Side-chain swaps in a minibinder against a putative DNA-binding protein

The surface that the binder covered was largely hydrophobic, built from helices and neighbouring strands, with charged side chains around its rim. It belonged to a putative DNA-binding protein from a viral metagenome, possibly a single domain of it. All gains and losses in binding came from a computer model judging interfaces that were themselves predicted, so nothing was measured.

Target sequence: MTFDELGDRILERSESVTSRRVISEVTTAMVDVIREELLKGEKVVIPRWATFYSRMNRGRRYWHPHFKEYRESKAHKRLKMRVCKSLEKEYGLSQNNLEIT

Starting binder, 66 residues: HVERFKSNVREAAKMSPIPAFLVALSGYLSFLIEAEQRGEEPSEEEREEMEETLVEAFIPFLRSLS

Here is the predicted structure of the unmutated complex.
């Protein structure tokens, strides 16, 4: 499901988006849907704005000289956002400026 | 943490509601995904603050689409 499709369904069901409670419920549902797709390894495309995707950072095996044992850093998924070119040009945005971590 | 997240959203909002919402959405999703992968429950206070910030960014964003 794309973000435009989500937005269309939200607007279809609401004649007004001034109710804070309705907006909070919609926001929570949107975050949940996007998070679920990203955890499944799917990407979420918001046409004309951005694409959200996950990338697996591989774990590494390393020697710990103090404890004299091998240890591993865990592989984990990280959120990535790719801003579309039109937004980068119009607002001066870049992927580096939008990463939180 | 949450304060850096809020600061990033405020800076983006100076440009327009569109980047403000994208920054807020990206930051909150990252927070939740990273907490889930660490097997940690996020602080209820932090989650509520970030959620409120995201909702506050969402309202002007929706209005900018009309």
């Amino acid at each position: 499901m794309t973000f435009d499709e989500l937005g269309d369904r939200i607007l279809e069901r609401s004649e007004s988006v001034t109710s804070r409670r309705v907006i909070s419920e919609v926001t929570t549902a949107m975050v949940d849907v996007i998070r679920e797709e990203l955890l499944k390894g799917e990407k979420v495309v918001i046409p004309r704005w951005a694409t959200f995707y996950s990338r697996m950072n591989r774990g590494r095996r390393y020697w710990h000289p103090h404890f004299k044992e091998y240890r591993e850093s865990k592989a984990h998924k990280r959120l990535k956002m790719r801003v579309c070119k039109s937004l980068e040009k119009e607002y001066g945005l870049s992927q580096n400026n939008l990463e939180i971590t | 943490h949450v304060e850096r997240f809020k600061s990033n959203v405020r800076e983006a909002a100076k440009m327009s509601p569109i980047p403000a919402f994208l920054v807020a959405l990206s930051g909150y999703l990252s927070f939740l995904i990273e907490a889930e992968q660490r097997g940690e429950e996020p602080s209820e206070e932090e989650r509520e603050e970030m959620e409120e910030t995201l909702v506050e960014a969402f309202i002007p964003f929706l209005r900018s689409l009309s």

The binder had three helices. Helix 2 lay across the target's strands and reached its helices, while helix 3 ran beside target R20, I23, S24 and T27. Each step applied several swaps to the incumbent, the best design so far, and was compared with it. Swaps always refer to the binder.

Step 1. S26A changed a helix 2 serine resting against target M81, and E51F replaced a helix 3 glutamate with no steady partner. The result was a predicted gain, and both swaps were kept. A26 still met target M81, while F51 lay against target S24 and T27. Alanine plausibly suited a methionine neighbour better than a hydroxyl did, and the ring covered more surface, but their contributions could not be separated.

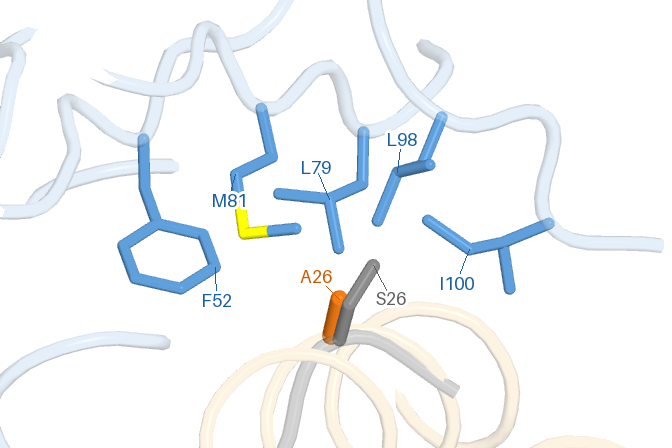
S26A near target F52, L79 and M81, with the old side chain gray, the new one orange and target residues blue. These views use one predicted model apiece and draw its polar contacts as dashes; the text follows the consensus of the predictions, so the two can differ.

Step 2. I33V shortened a helix 2 residue touching target L38, and E56R reversed a helix 3 charge paired with target R20. A large predicted loss followed. The model could not place this variant with confidence, leaving no new contacts to read. Arginine facing arginine probably replaced attraction with repulsion, and valine may have fallen short of the leucine.

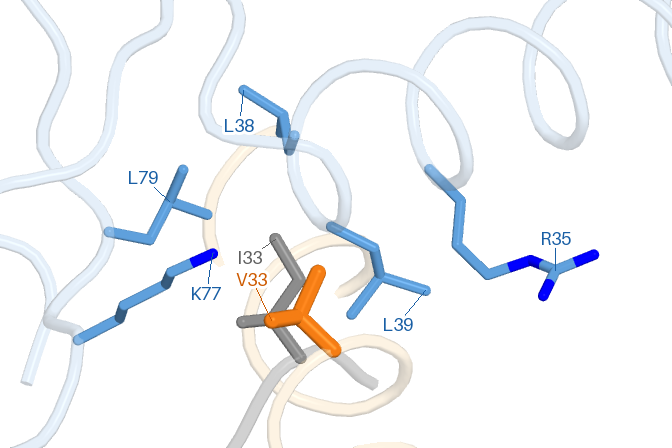
I33V beside target R35, L38 and L39.

Step 3. S16L removed a loop serine hydrogen-bonded to target Y91. In helix 2, L22R replaced a leucine against target A50 and M81, and G27V enlarged a glycine that grazed target I100. Together they brought a large predicted loss, with no reliable arrangement of the complex. Burying a charge among nonpolar side chains was a likely cost, as was giving up the hydrogen bond.

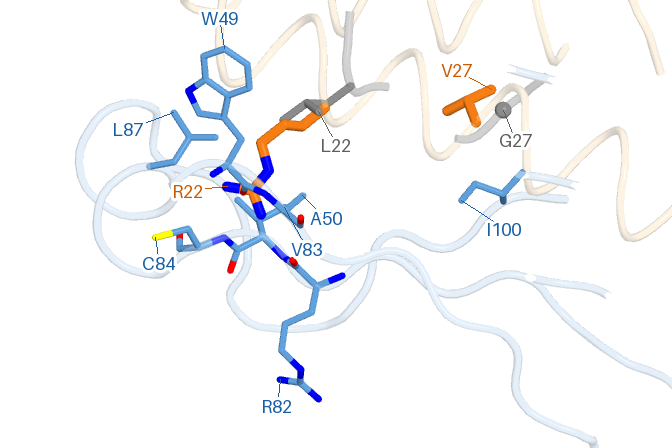
L22R and G27V, overlaid on the earlier pose, near target W49, A50, V83 and I100.

Step 4. E34V altered a helix 2 residue only brushing target R78 and I100. In helix 3, E56A, L62H and L65M replaced the partners of target R20, V17 and W49, respectively. The predicted loss was large, and the binder's position became uncertain. Alanine could not keep the salt bridge, and histidine may have been too polar for the valine opposite.

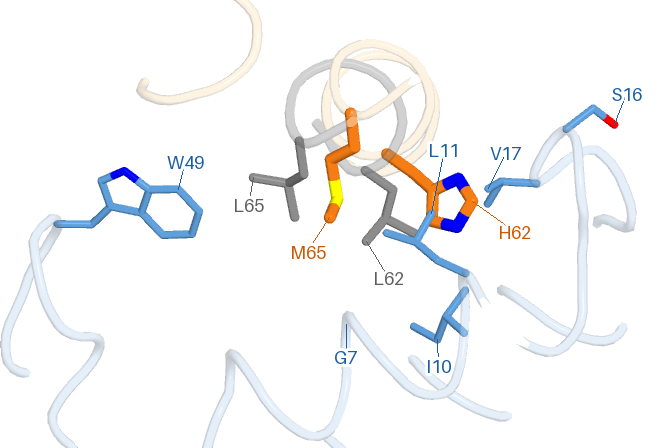
L62H and L65M, overlaid on the earlier pose, near target L11, V17 and W49.

Step 5. Helix 2 received I18Q, Y28R and L32Y, at positions touching target W49 and L87, target V31, and target R35, respectively. F51L removed the ring over target S24 and T27. This set gave a large predicted loss and no trustworthy complex. Glutamine and arginine put polar groups against hydrophobic partners, which may explain it.

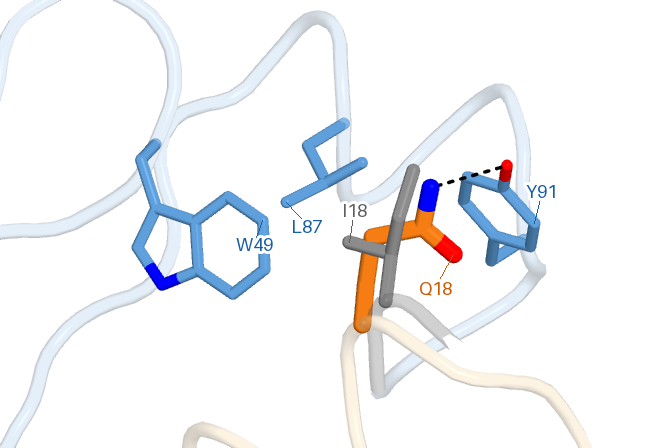
I18Q among target W49, L87 and Y91.

Step 6. L22M changed the leucine on target A50 and M81, L29A trimmed the helix 2 leucine nestled among target V31, I34, R35 and F52, and E56M replaced the partner of target R20. The incumbent stayed, as the variant showed a large predicted loss and could not be placed reliably. Alanine probably left a cavity, and methionine could form no salt bridge.

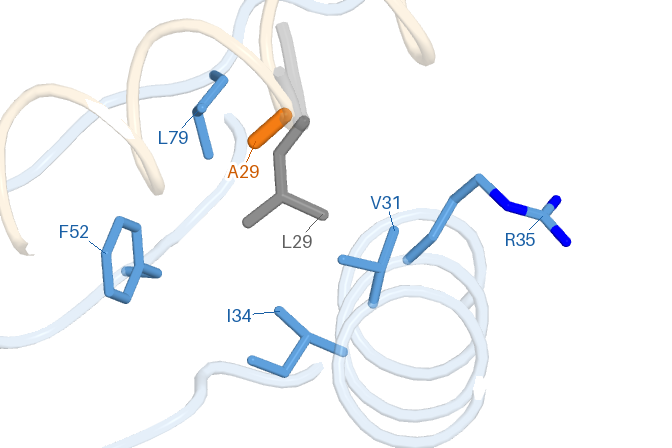
L29A, overlaid on the earlier pose, near target V31, I34, R35 and F52.

Step 7. I18L altered the contact with target W49 and L87, L29M the one around target I34 and F52, and F51L the one with target S24 and T27. E56K reversed the charge facing target R20. Predicted binding suffered a large loss, with no dependable pose. The hydrophobic swaps were fairly conservative, so lysine beside arginine was the most obvious suspect, though it was not tested alone.

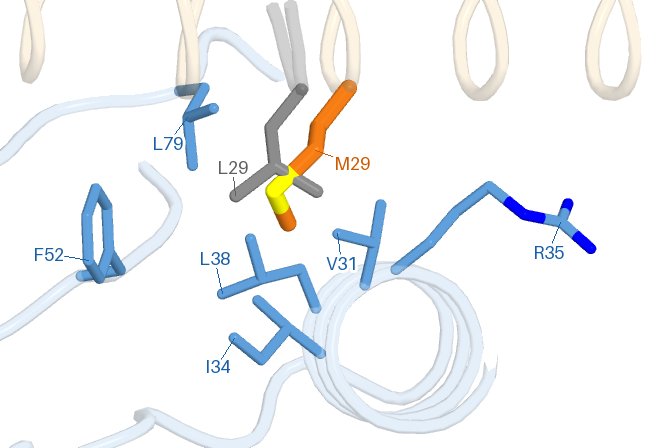
L29M among target V31, I34, R35 and F52.

Step 8. I18D put an acid where isoleucine touched target W49 and L87. E36Q neutralized the helix 2 partner of target R35, and E52K reversed a helix 3 charge paired with target R20. The outcome was a large predicted loss, without a credible complex. Each swap had a plausible cost: a charge in a greasy patch, a forfeited salt bridge, and like charges brought together.

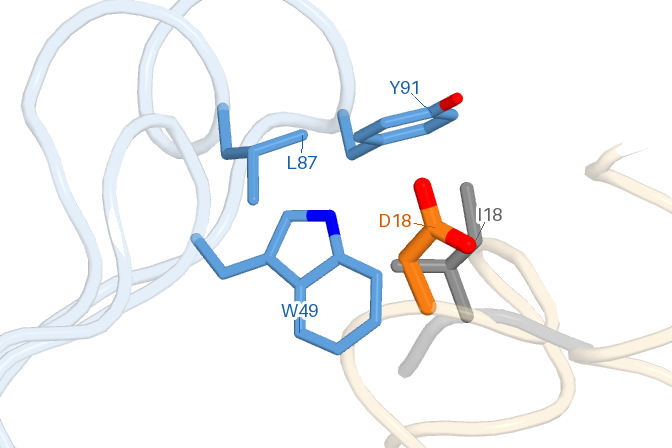
I18D beside target W49, L87 and Y91.

Step 9. E11R changed a helix 1 residue with no lasting target contact, P19M replaced a helix 2 proline against target Y91 and L93, and E56D shortened the acid paired with target R20. A predicted gain made this the incumbent. M19 kept the proline's partners, D56 kept the salt bridge, and R11 made no steady contact. Binder M15 reached target L93, although binder I18 lost target L87. Methionine may have fitted the hydrophobic patch more closely, but the contacts did not clearly explain the gain.

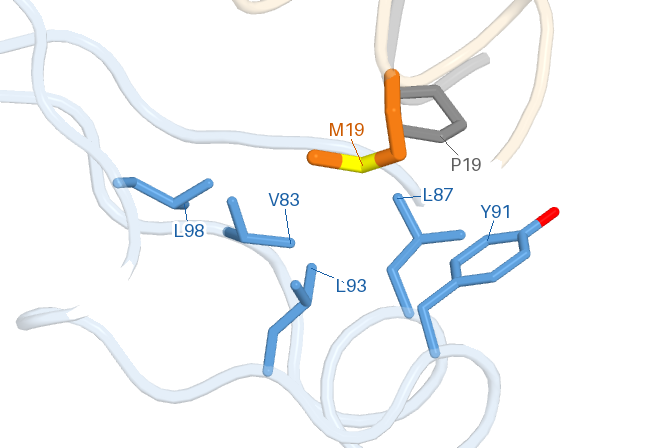
P19M near target V83, L87, Y91 and L93.

Step 10. M15Y changed the helix 1 residue on target Y91 and L93. E36P and D56Y replaced the acids paired with target R35 and R20, and R63Y altered a helix 3 residue in faint contact with target T18. The model returned a large predicted loss and no secure placement. Neither salt bridge could survive, and proline, lacking a backbone NH, may have distorted helix 2.

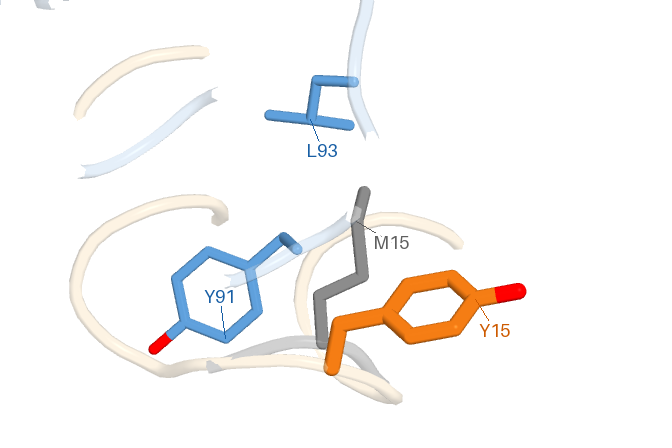
M15Y, overlaid on the earlier pose, beside target Y91 and L93.

Step 11. L22V shrank the residue against target W49, A50 and M81, L29Y enlarged the one among target V31, I34, R35 and F52, and F61I removed a helix 3 ring touching target W49. They produced a large predicted loss, leaving the pose unresolved. All were largely nonpolar, so shape was the likelier problem: valine perhaps too short, tyrosine too bulky.

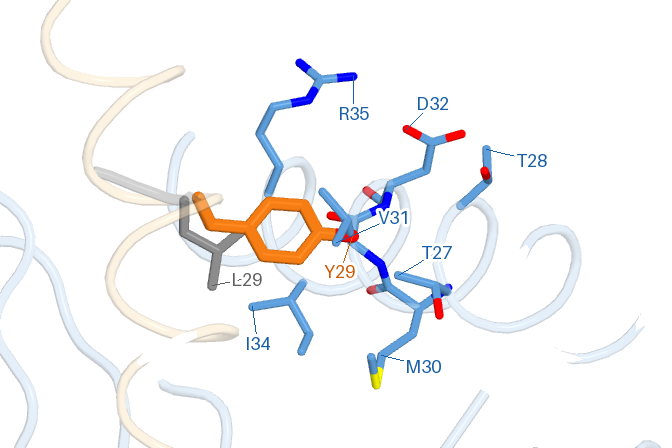
L29Y, overlaid on the earlier pose, near target M30, V31, I34 and R35.

Step 12. R4K changed a helix 1 arginine hydrogen-bonded to the backbone of target T101. In helix 3, V55P replaced a valine on target R20 and T27, and I59V shortened the contact with target I23. There was a large predicted loss, and no convincing complex emerged. A proline in mid-helix could have bent the segment that faced these target residues.

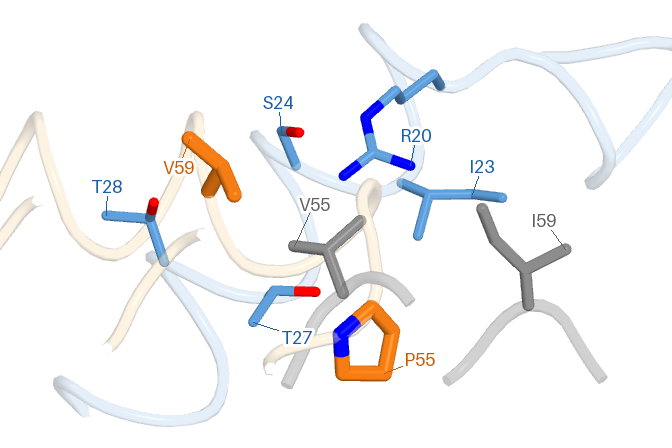
V55P and I59V, overlaid on the earlier pose, near target R20, I23, S24 and T27.

Step 13. F21L removed a helix 2 ring on target M30, L22F added one against target W49, A50 and M81, and F61R replaced another touching target W49. This too ended in a large predicted loss with an uncertain pose. Phenylalanine may have crowded position 22, and arginine may have been a poor substitute for the ring beside the tryptophan.

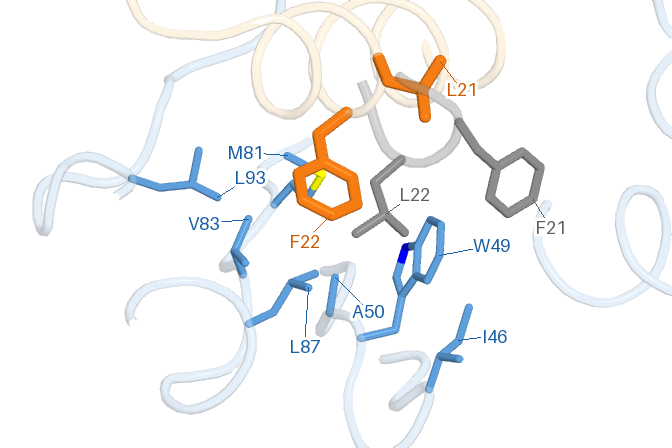
L22F and F21L near target W49, A50, M81 and V83.

Step 14. E3P changed a helix 1 residue with no steady partner, E52D shortened an acid paired with target R20, and F58H replaced a helix 3 ring against target I23, V26 and M30. All were carried forward after a predicted gain. H58 touched target I23 and T27 and hydrogen-bonded to the threonine. D52 kept its salt bridge and added a backbone hydrogen bond with target R20, while P3 made no steady contact. The new polar bonds may have outweighed the lost hydrophobic contact.

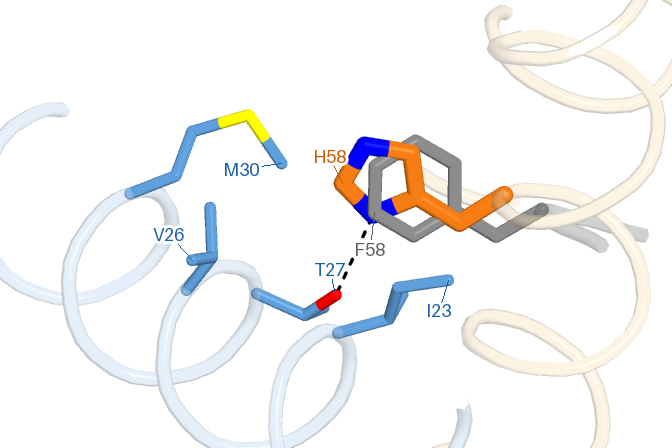
F58H beside target I23, V26, T27 and M30.

Step 15. L22I reshaped the residue on target W49, A50 and M81, L25A trimmed a helix 2 leucine on target M30 and F52, and F51L took the ring from target S24 and T27. The variant was dropped after a large predicted loss, its placement unreliable. Smaller side chains at 25 and 51 probably left gaps, and isoleucine's different branching may have fitted poorly.

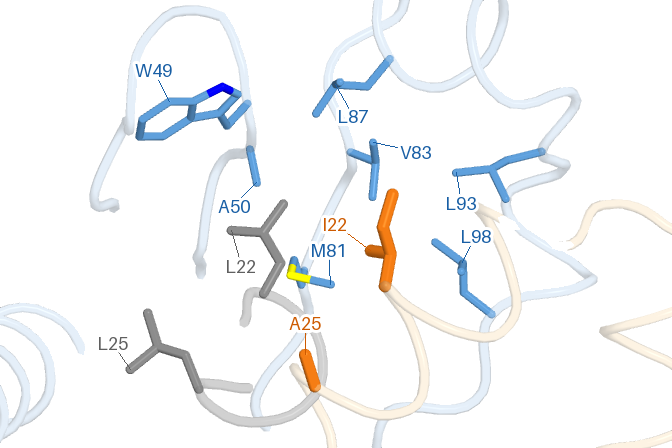
L25A and L22I, overlaid on the earlier pose, near target W49, A50 and M81.

Step 16. S7R in helix 1 and P60A in helix 3 changed residues without steady target contacts. I18L altered the contact with target W49, and E34D shortened an acid that skimmed target R78. The combination earned a predicted gain and became the incumbent. L18 met both target W49 and L87, D34 formed a salt bridge with target R78, and binder M19 traded target L93 for V83. R7 and A60 found no steady partner, though alanine may have steadied helix 3. The added contacts plausibly helped, and the return of I18L suggested that the loss in step 7 owed more to its companions.

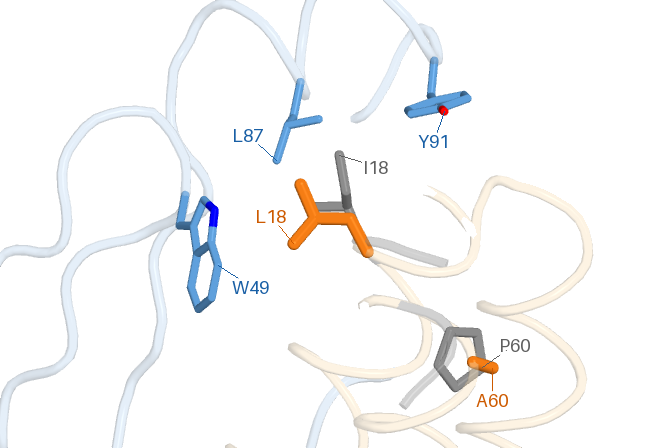
I18L and P60A, with target W49, L87 and Y91.

Step 17. S16F replaced the loop serine, by then only just in reach of target Y91. In helix 2, V23H changed the contact with target I100, A26L the one with target M81, and L29F the one among target V31, I34, R35 and F52. A large predicted loss resulted, with no well-defined complex. Every swap added bulk, which a closely fitted interface probably could not absorb.

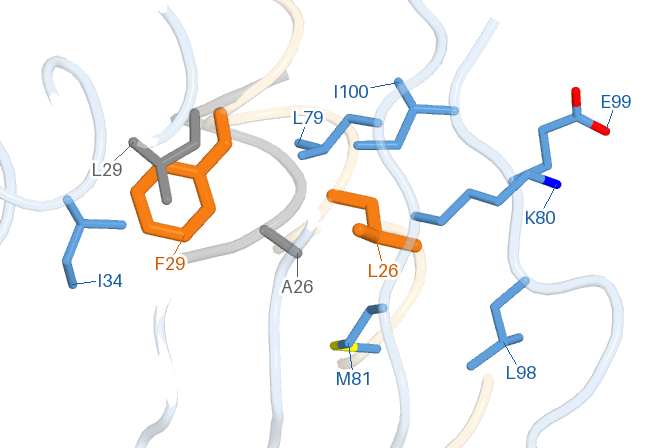
L29F and A26L near target I34, L79, M81 and I100.

The best design overall came from step 16 and carried the swaps of steps 1, 9, 14 and 16. It showed a large predicted gain over the start, and its interface was modelled with confidence.

Final binder: HVPRFKRNVRRAAKMSPLMAFLVALAGYLSFLIDAEQRGEEPSEEEREEMFDTLVDAHIAFLRSLS

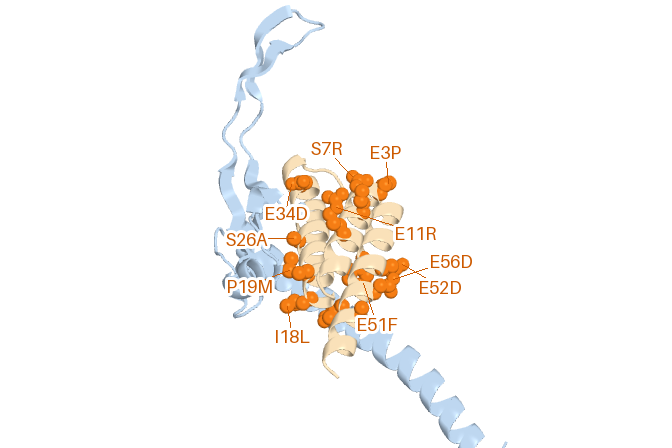
The final complex, with the target pale blue, the binder pale orange and side chains that differ from the start as orange spheres.

Because swaps always came in groups, what this target wanted could only be inferred. The predictions favored a hydrophobic face on binder helix 2: L18, M19 and F21 around target M30, W49, V83, L87 and Y91, leucine at 22 against target W49, A50 and M81, and leucines at 25 and 29 on target F52. Every variant that replaced L22 or L29 fared far worse, even with similar side chains. Small A26 suited target M81. On helix 3, the predictions favored rings at 51 and 61, over target S24 and T27 and against target W49, and a hydrogen-bonding histidine at 58 facing target T27.

At the rim, they favored acids opposite the target's arginines: binder D34 for R78, E36 for R35 and D56 for R20. Position 52 also stayed acidic, although its salt bridge was not among the final contacts. They disfavored neutral or positive replacements for the salt-bridging acids, polar or charged groups at 18 and 22, cavities or extra bulk in the hydrophobic core, and new prolines within the contacting helices.